Substitutions in a minibinder for an acyl carrier protein

The target is an acyl carrier protein from Actinomycetes.

Target sequence: MQHTVLDPVRTRMDEIAAIAADLFCVTTEEIFAAESFVDDTDADSLLAIELLSRLEKRYGVTIPETSLIRIVNLRETYAVVAESAGW

Starting binder: SNSEEEREYLYEAMEKILPDLIEQFIELAEEDGEEDKAVQRVVDVLENVDDKEELQEELEEIYEDFDEDKFPELYTLLRWMIRILRFLRSQ

Predicted starting complex, target first:
Amino acid sequence: MQHTVLDPVRTRMDEIAAIAADLFCVTTEEIFAAESFVDDTDADSLLAIELLSRLEKRYGVTIPETSLIRIVNLRETYAVVAESAGW
Amino acid sequence: SNSEEEREYLYEAMEKILPDLIEQFIELAEEDGEEDKAVQRVVDVLENVDDKEELQEELEEIYEDFDEDKFPELYTLLRWMIRILRFLRSQ
């Protein structure tokens, strides 16, 4: 047992993955596994906008619109949110 | 430079996304917002205003009082159309 408190990165990754999975109509396992949302799901730029909007609302941040081109997998999506949120 | 190439790619990407959002707003407004004056005012602006500066200004005016709770998807589309217009005009 390495943690007496939940790891914030893991918790936030799980939350983002759940939101993306719901939007893209896939499982969270598929979100974690995707190297490219476009190639590995039916996601497009409109779904990326919906994802970013939900994340802005969830975390109380404003994400630059140019970050849309970075919504390519879970890790990059986390990085986009973290930059705006100060994580 | 790499910075200038990145700006060109970003500009082109945003320019391609904007018409798709406009089309999606109009389509969804036919389903959900037919009798809402603010929704129909956005549709009228999108269909009749070609100039990006005028388009942004008109949309921002409507956006100030747009009901997110009643029309969450249309609100998201409107907000992002405005943000993309601001970006395109800043280039």
């Amino acid at each position: 047992m390495q943690h007496t408190v939940l790891d914030p990165v893991r918790t936030r990754m799980d939350e983002i993955a759940a939101i993306a999975a719901d939007l893209f109509c896939v499982t969270t396992e598929e979100i974690f596994a995707a190297e490219s949302f476009v190639d590995d799901t039916d996601a497009d730029s409109l779904l990326a906008i919906e994802l970013l909007s939900r994340l802005e609302k969830r975390y109380g941040v404003t994400i630059p619109e140019t970050s849309l081109i970075r919504i390519v997998n879970l890790r990059e999506t986390y990085a986009v949110v973290a930059e705006s949120a100060g994580w | 430079s790499n910075s200038e190439e990145e700006r060109e790619y970003l500009y082109e990407a945003m320019e391609k996304i904007l018409p798709d959002l406009i089309e999606q707003f109009i389509e969804l407004a036919e389903e959900d917002g037919e009798e809402d004056k603010a929704v129909q005012r956005v549709v009228d602006v999108l269909e009749n205003v070609d100039d990006k500066e005028e388009l942004q200004e008109e949309l921002e005016e409507i956006y100030e009082d747009f009901d997110e709770d009643k029309f969450p998807e249309l609100y998201t589309l409107l907000r992002w159309m405005i943000r993309i217009l601001r970006f395109l005009r800043s280039q």

All structures and binding changes here are computed, not measured, with each outcome reflecting how a prediction model scores the interface.

1. Problem: The starting design is the first baseline. In its helix 4, R83 forms salt bridges with target E56 and E65 and a hydrogen bond to the target's I63 backbone. What does R83K do? Solution: The design ranks worse. Lysine keeps the backbone bond and touches E65, but both salt bridges go, as does binder W80's hydrogen bond to target S53. Arginine's broad, forked tip probably spans the two glutamates better.

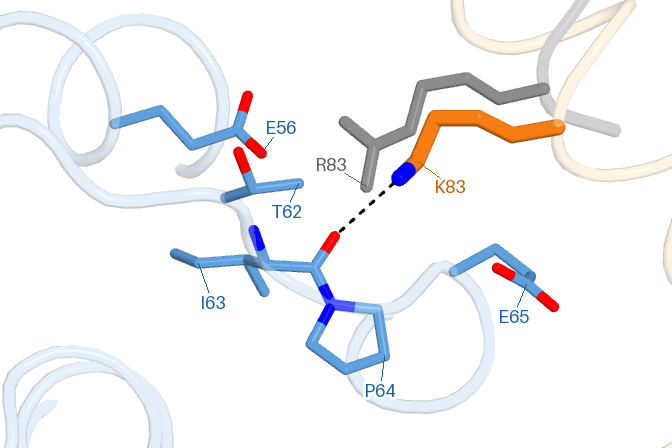
R83K near target E56, I63 and E65, with the old side chain gray, the new one orange and target residues blue. Each close-up shows one of several predicted models, with close polar atoms joined by dashes; the discussion ignores those that don't recur across predictions.

2. Problem: Binder L10, in helix 1, rests against target T66 and I69. How does the smaller side chain of L10V fare? Solution: It is predicted to be harmless, with no gain to displace the baseline. Valine reaches both residues, so leucine's extra length seems unnecessary.

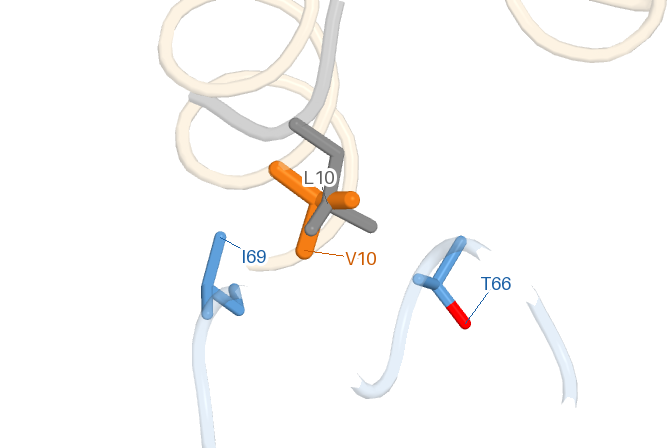
L10V beside target T66 and I69.

3. Problem: Binder A13, also in helix 1, only grazes target I69. What follows from A13G? Solution: The modelled interface deteriorates. Glycine makes no lasting contact with the target. The missing methyl group may matter, as may glycine's tendency to loosen a helix.

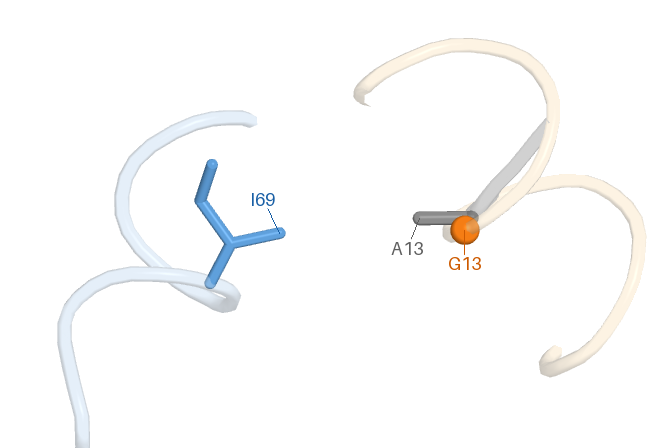
A13G beside target I69.

4. Problem: Binder W80, in helix 4, lies against target I49, L52 and E65 and hydrogen-bonds to S53. What is the effect of W80R? Solution: The design ranks far worse, and the model cannot place the binder reliably. A flexible, charged side chain is probably a poor replacement for a flat ring against the greasy I49 and L52.

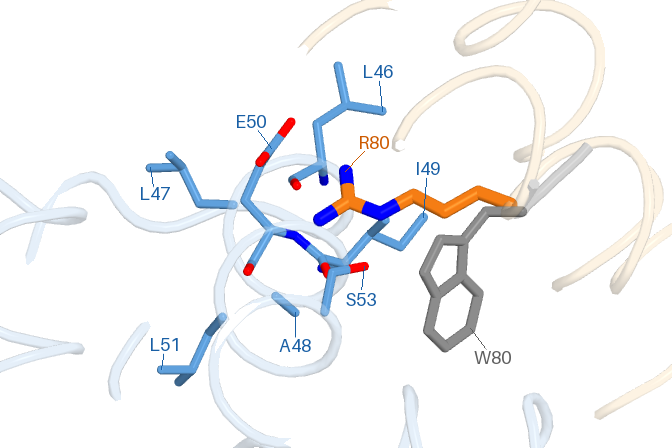
W80R laid onto the baseline's pose, near target residues including L46, I49, E50 and S53.

5. Problem: Binder F87, further along helix 4, touches target E65 and T66. What comes of enlarging its ring with F87W? Solution: The substitution is predicted to boost binding, and it enters the baseline. Tryptophan touches only T66, while binder M14 gains a contact with E65. The larger ring may help helices 1 and 4 settle together against this patch.

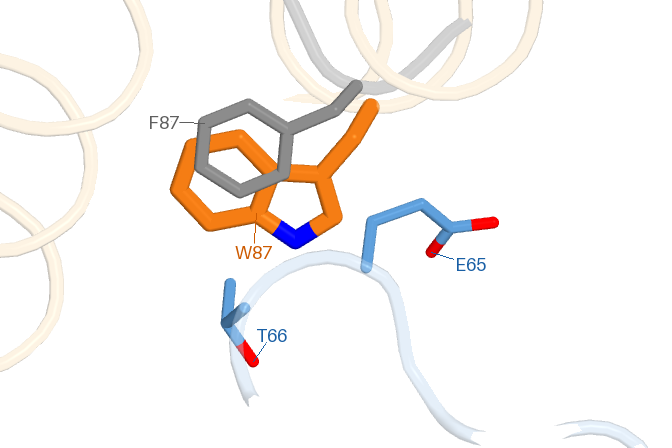
F87W beside target E65 and T66.

6. Problem: W80L puts an aliphatic side chain where the binder's tryptophan meets target I49, L52, S53 and E65. How does it compare? Solution: It is far inferior by the score, and no dependable binding arrangement emerges. Hydrophobicity alone appears insufficient here, perhaps because leucine lacks the breadth of a ring.

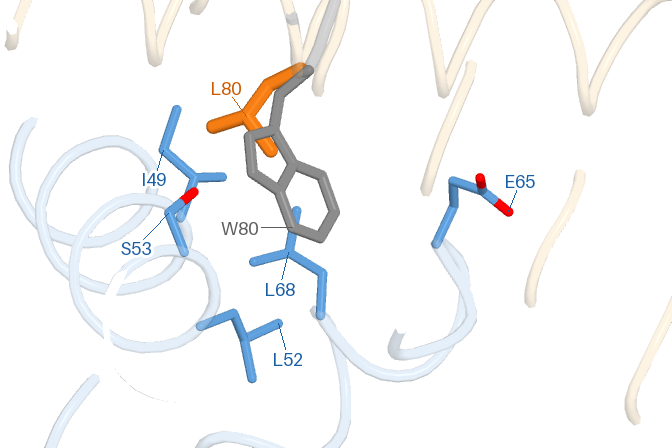
W80L laid onto the baseline's pose, near target I49, L52, S53, E65 and L68.

7. Problem: Binder M14, in helix 1, lies against target E65 and T66 in the baseline. What happens when M14A shortens it? Solution: Predicted binding diminishes sharply, and the binder's placement becomes uncertain. Methionine's long, nonpolar chain probably fills space that alanine leaves empty.

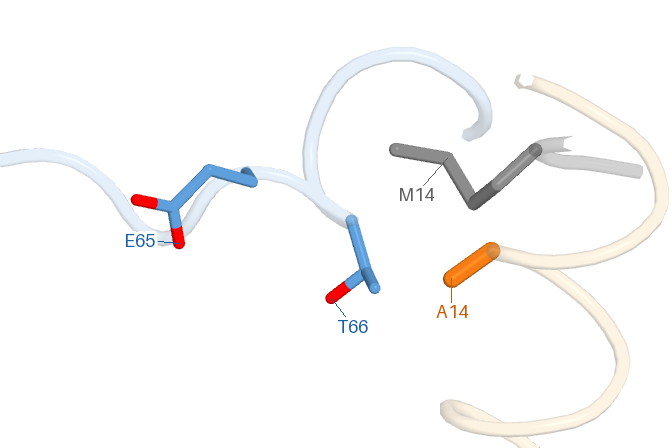
M14A beside target E65 and T66.

8. Problem: W80F gives the binder a smaller ring with no hydrogen-bond donor where tryptophan meets target I49, L52, S53 and E65. What results? Solution: The design ranks about level with the baseline, which keeps W80. Phenylalanine still covers I49 and L52, although the S53 bond is gone and neither it nor binder M14 touches E65. Taken with arginine and leucine, this suggests that the aromatic face matters more than the hydrogen bond.

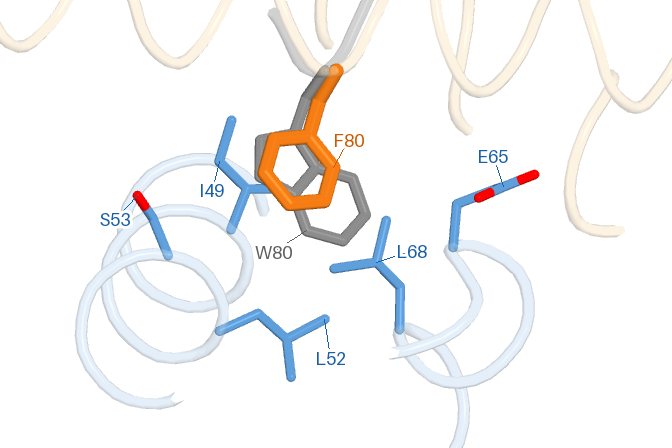
W80F near target I49, L52, S53, E65 and L68.

9. Problem: With W87 in the baseline, binder R83 still pairs with target E56 and E65 and bonds to the I63 backbone. How does R83K fare in this setting? Solution: It is predicted to be harmful. Lysine holds the backbone bond and this time forms a salt bridge with E65, but none with E56. Both lysine designs lack that bridge, which supports the idea that arginine's value lies in engaging both acids at once.

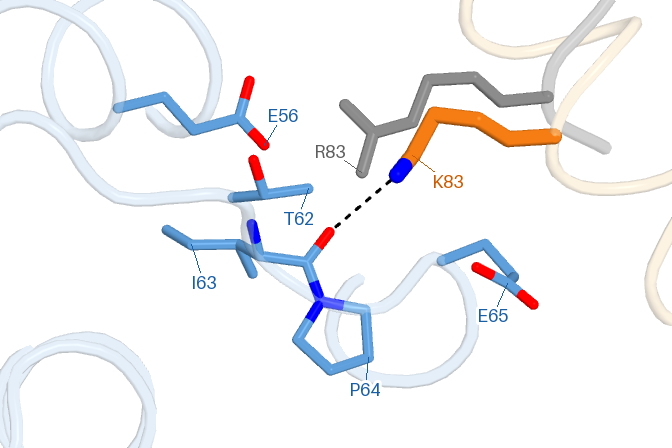
R83K near target E56, I63 and E65.

10. Problem: M14Q places a polar side chain of similar length where the binder's methionine touches target E65 and T66. What does that do? Solution: The modelled interface deteriorates badly. Glutamine has no persistent target contact, and the binder shifts: its Y9 now meets E65 and T66, its E8 replaces L10 against I69, and its L21 and T76 leave target S45 and I49, respectively. Since alanine also fares poorly, this position seems to need both bulk and nonpolar character.

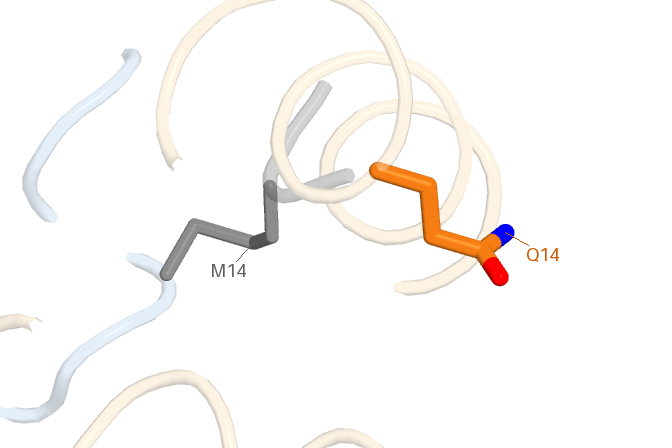
M14Q with the old binder laid onto the new pose and no target residue close enough to draw.

11. Problem: Binder I22, in helix 1, has no regular contact with the target. What is the effect of I22V? Solution: The ranking hardly moves, and the baseline stays. Valine does not engage the target either, and the binder apparently tolerates one carbon fewer here.

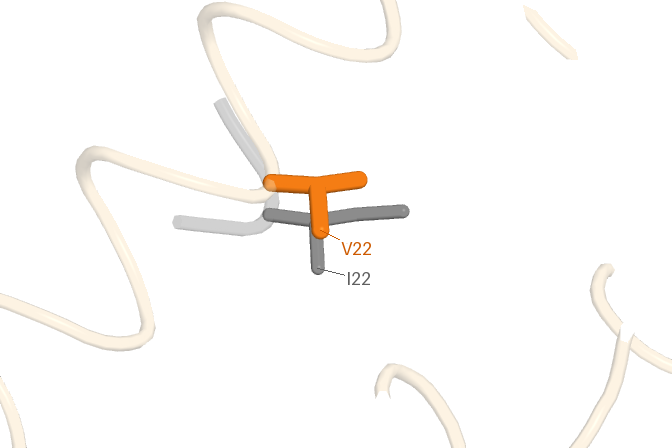
I22V, with no target residue close enough to draw.

12. Problem: Binder P19 also sits in helix 1 without a steady target contact. What does P19G bring? Solution: The design is superior by the score and becomes the baseline. Glycine makes no stable contact itself, but binder Q24 gains a hydrogen bond to target D44, in a loop. Proline disrupts helical hydrogen bonding and constrains the backbone, so removing it may let the helix adjust and bring Q24 into reach.

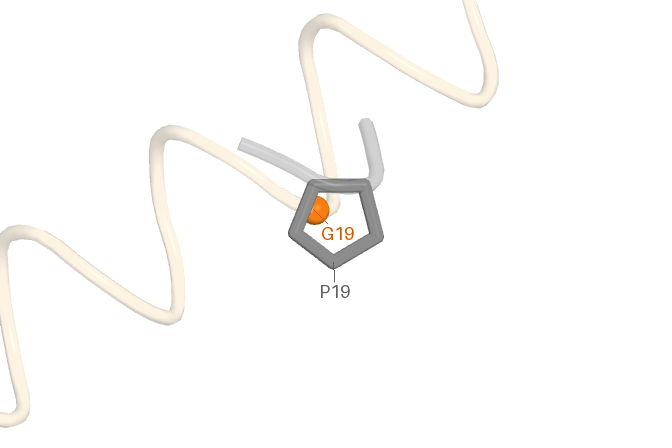
P19G, with no target residue close enough to draw.

13. Problem: In a baseline carrying G19 and W87, binder A13 still just brushes target I69. How does A13G fare now? Solution: It is predicted to diminish binding, so alanine stays. The light contact with I69 disappears again. The same result in two backgrounds suggests a real preference for alanine, though packing and helix stability cannot be told apart as causes.

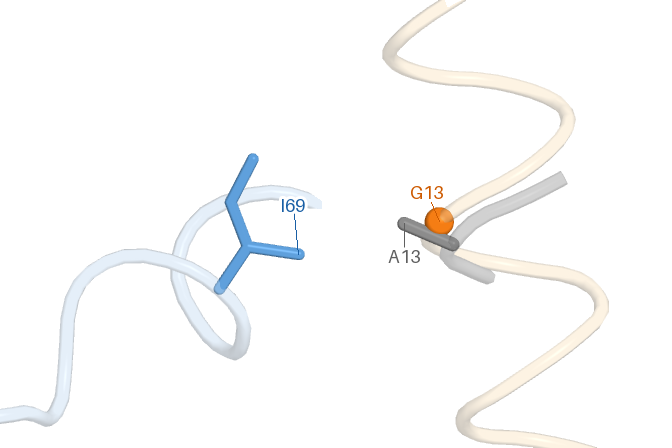
A13G next to target I69.

14. Problem: Binder E73, in helix 4, sits close to target E50. What happens when E73R reverses its charge? Solution: The modelled interface improves, and R73 joins the baseline. Arginine forms a salt bridge with E50 and lies against target L46. Repulsion between two acids probably gives way to attraction, while the long stem of arginine adds nonpolar contact.

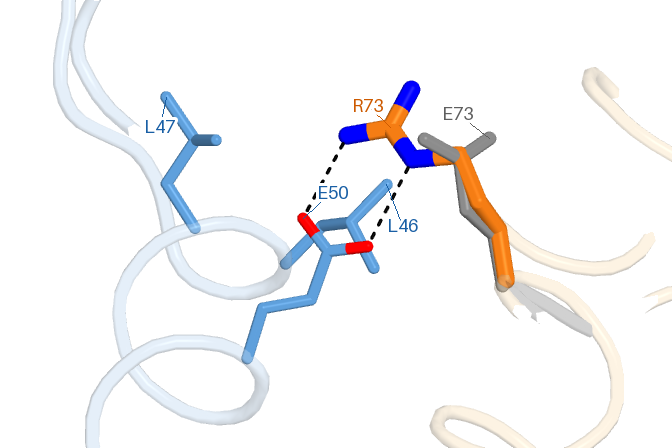
E73R near target L46, L47 and E50.

15. Problem: L10Q puts a polar amide where the binder's leucine touches target T66 and I69. What follows? Solution: The substitution is predicted to be neutral and is not carried forward. Glutamine keeps only the I69 contact, while binder A13 and M14 also settle against I69 and binder I84 meets target L68. Neighbors may compensate, and the valine result likewise suggests an undemanding position.

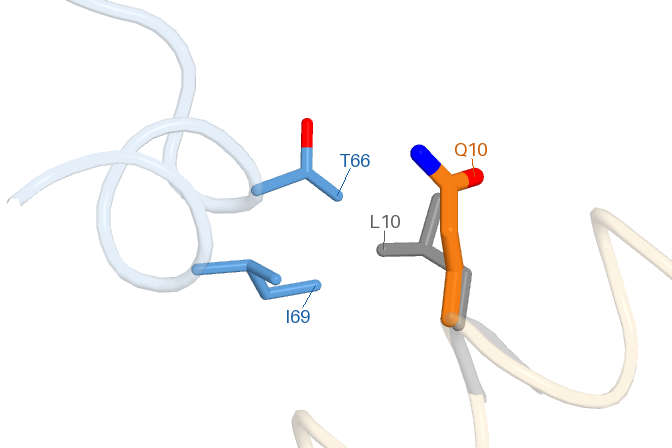
L10Q beside target T66 and I69.

16. Problem: Binder I17, in helix 1, rests on target L68. How does the small, polar side chain of I17S fare? Solution: The design ranks much as the baseline does, so I17 remains. Serine only skims target L68 and I69, and binder A13 closes on I69. Binder W80 loses contact with target L68, and the salt bridge from binder E68 to target K57 disappears. The contacts do not readily explain why these losses cost so little.

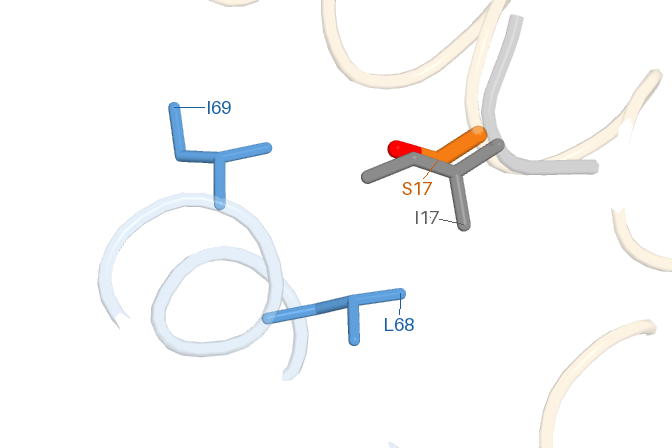
I17S beside target L68 and I69.

The best design carries F87W, P19G and E73R. It ranks far better than the start, and its interface is predicted with confidence.

Final binder: SNSEEEREYLYEAMEKILGDLIEQFIELAEEDGEEDKAVQRVVDVLENVDDKEELQEELEEIYEDFDEDKFPRLYTLLRWMIRILRWLRSQ

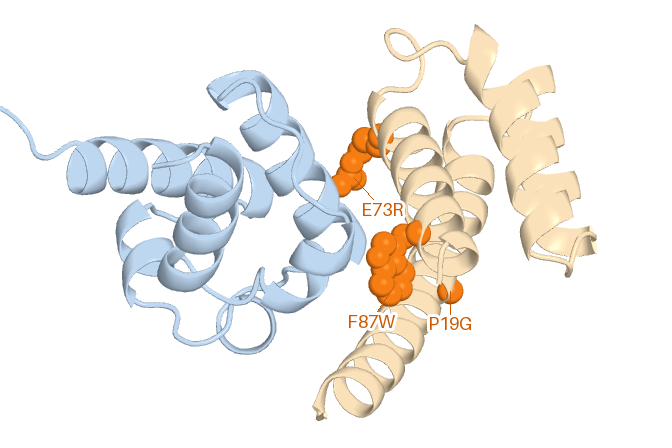
The whole final complex, with the target pale blue, the binder pale orange and the side chains that differ from the start as orange spheres.

Against this target, the predictions favor a nonpolar center flanked by positive charges, presented by binder helices 1 and 4. Binder position 80 needs an aromatic ring, tryptophan or phenylalanine, over target I49 and L52. Position 14 does best with methionine's long, nonpolar chain against target E65 and T66, and nearby position 87 prefers tryptophan to phenylalanine. Arginine is favored at 83, between target E56 and E65, and at 73, facing target E50. Within helix 1, alanine is preferred to glycine at 13, and glycine to proline at 19, a change that accompanies binder Q24 reaching target D44.

Binder positions 10, 17 and 22 tolerate the substitutions tried. Binder L21, T76, L77 and R79 also contact the target in the model, but their preferences are untested. The predictions argue most strongly against arginine or leucine at 80 and alanine or glutamine at 14, and also against lysine at 83, glycine at 13 and an acid facing target E50.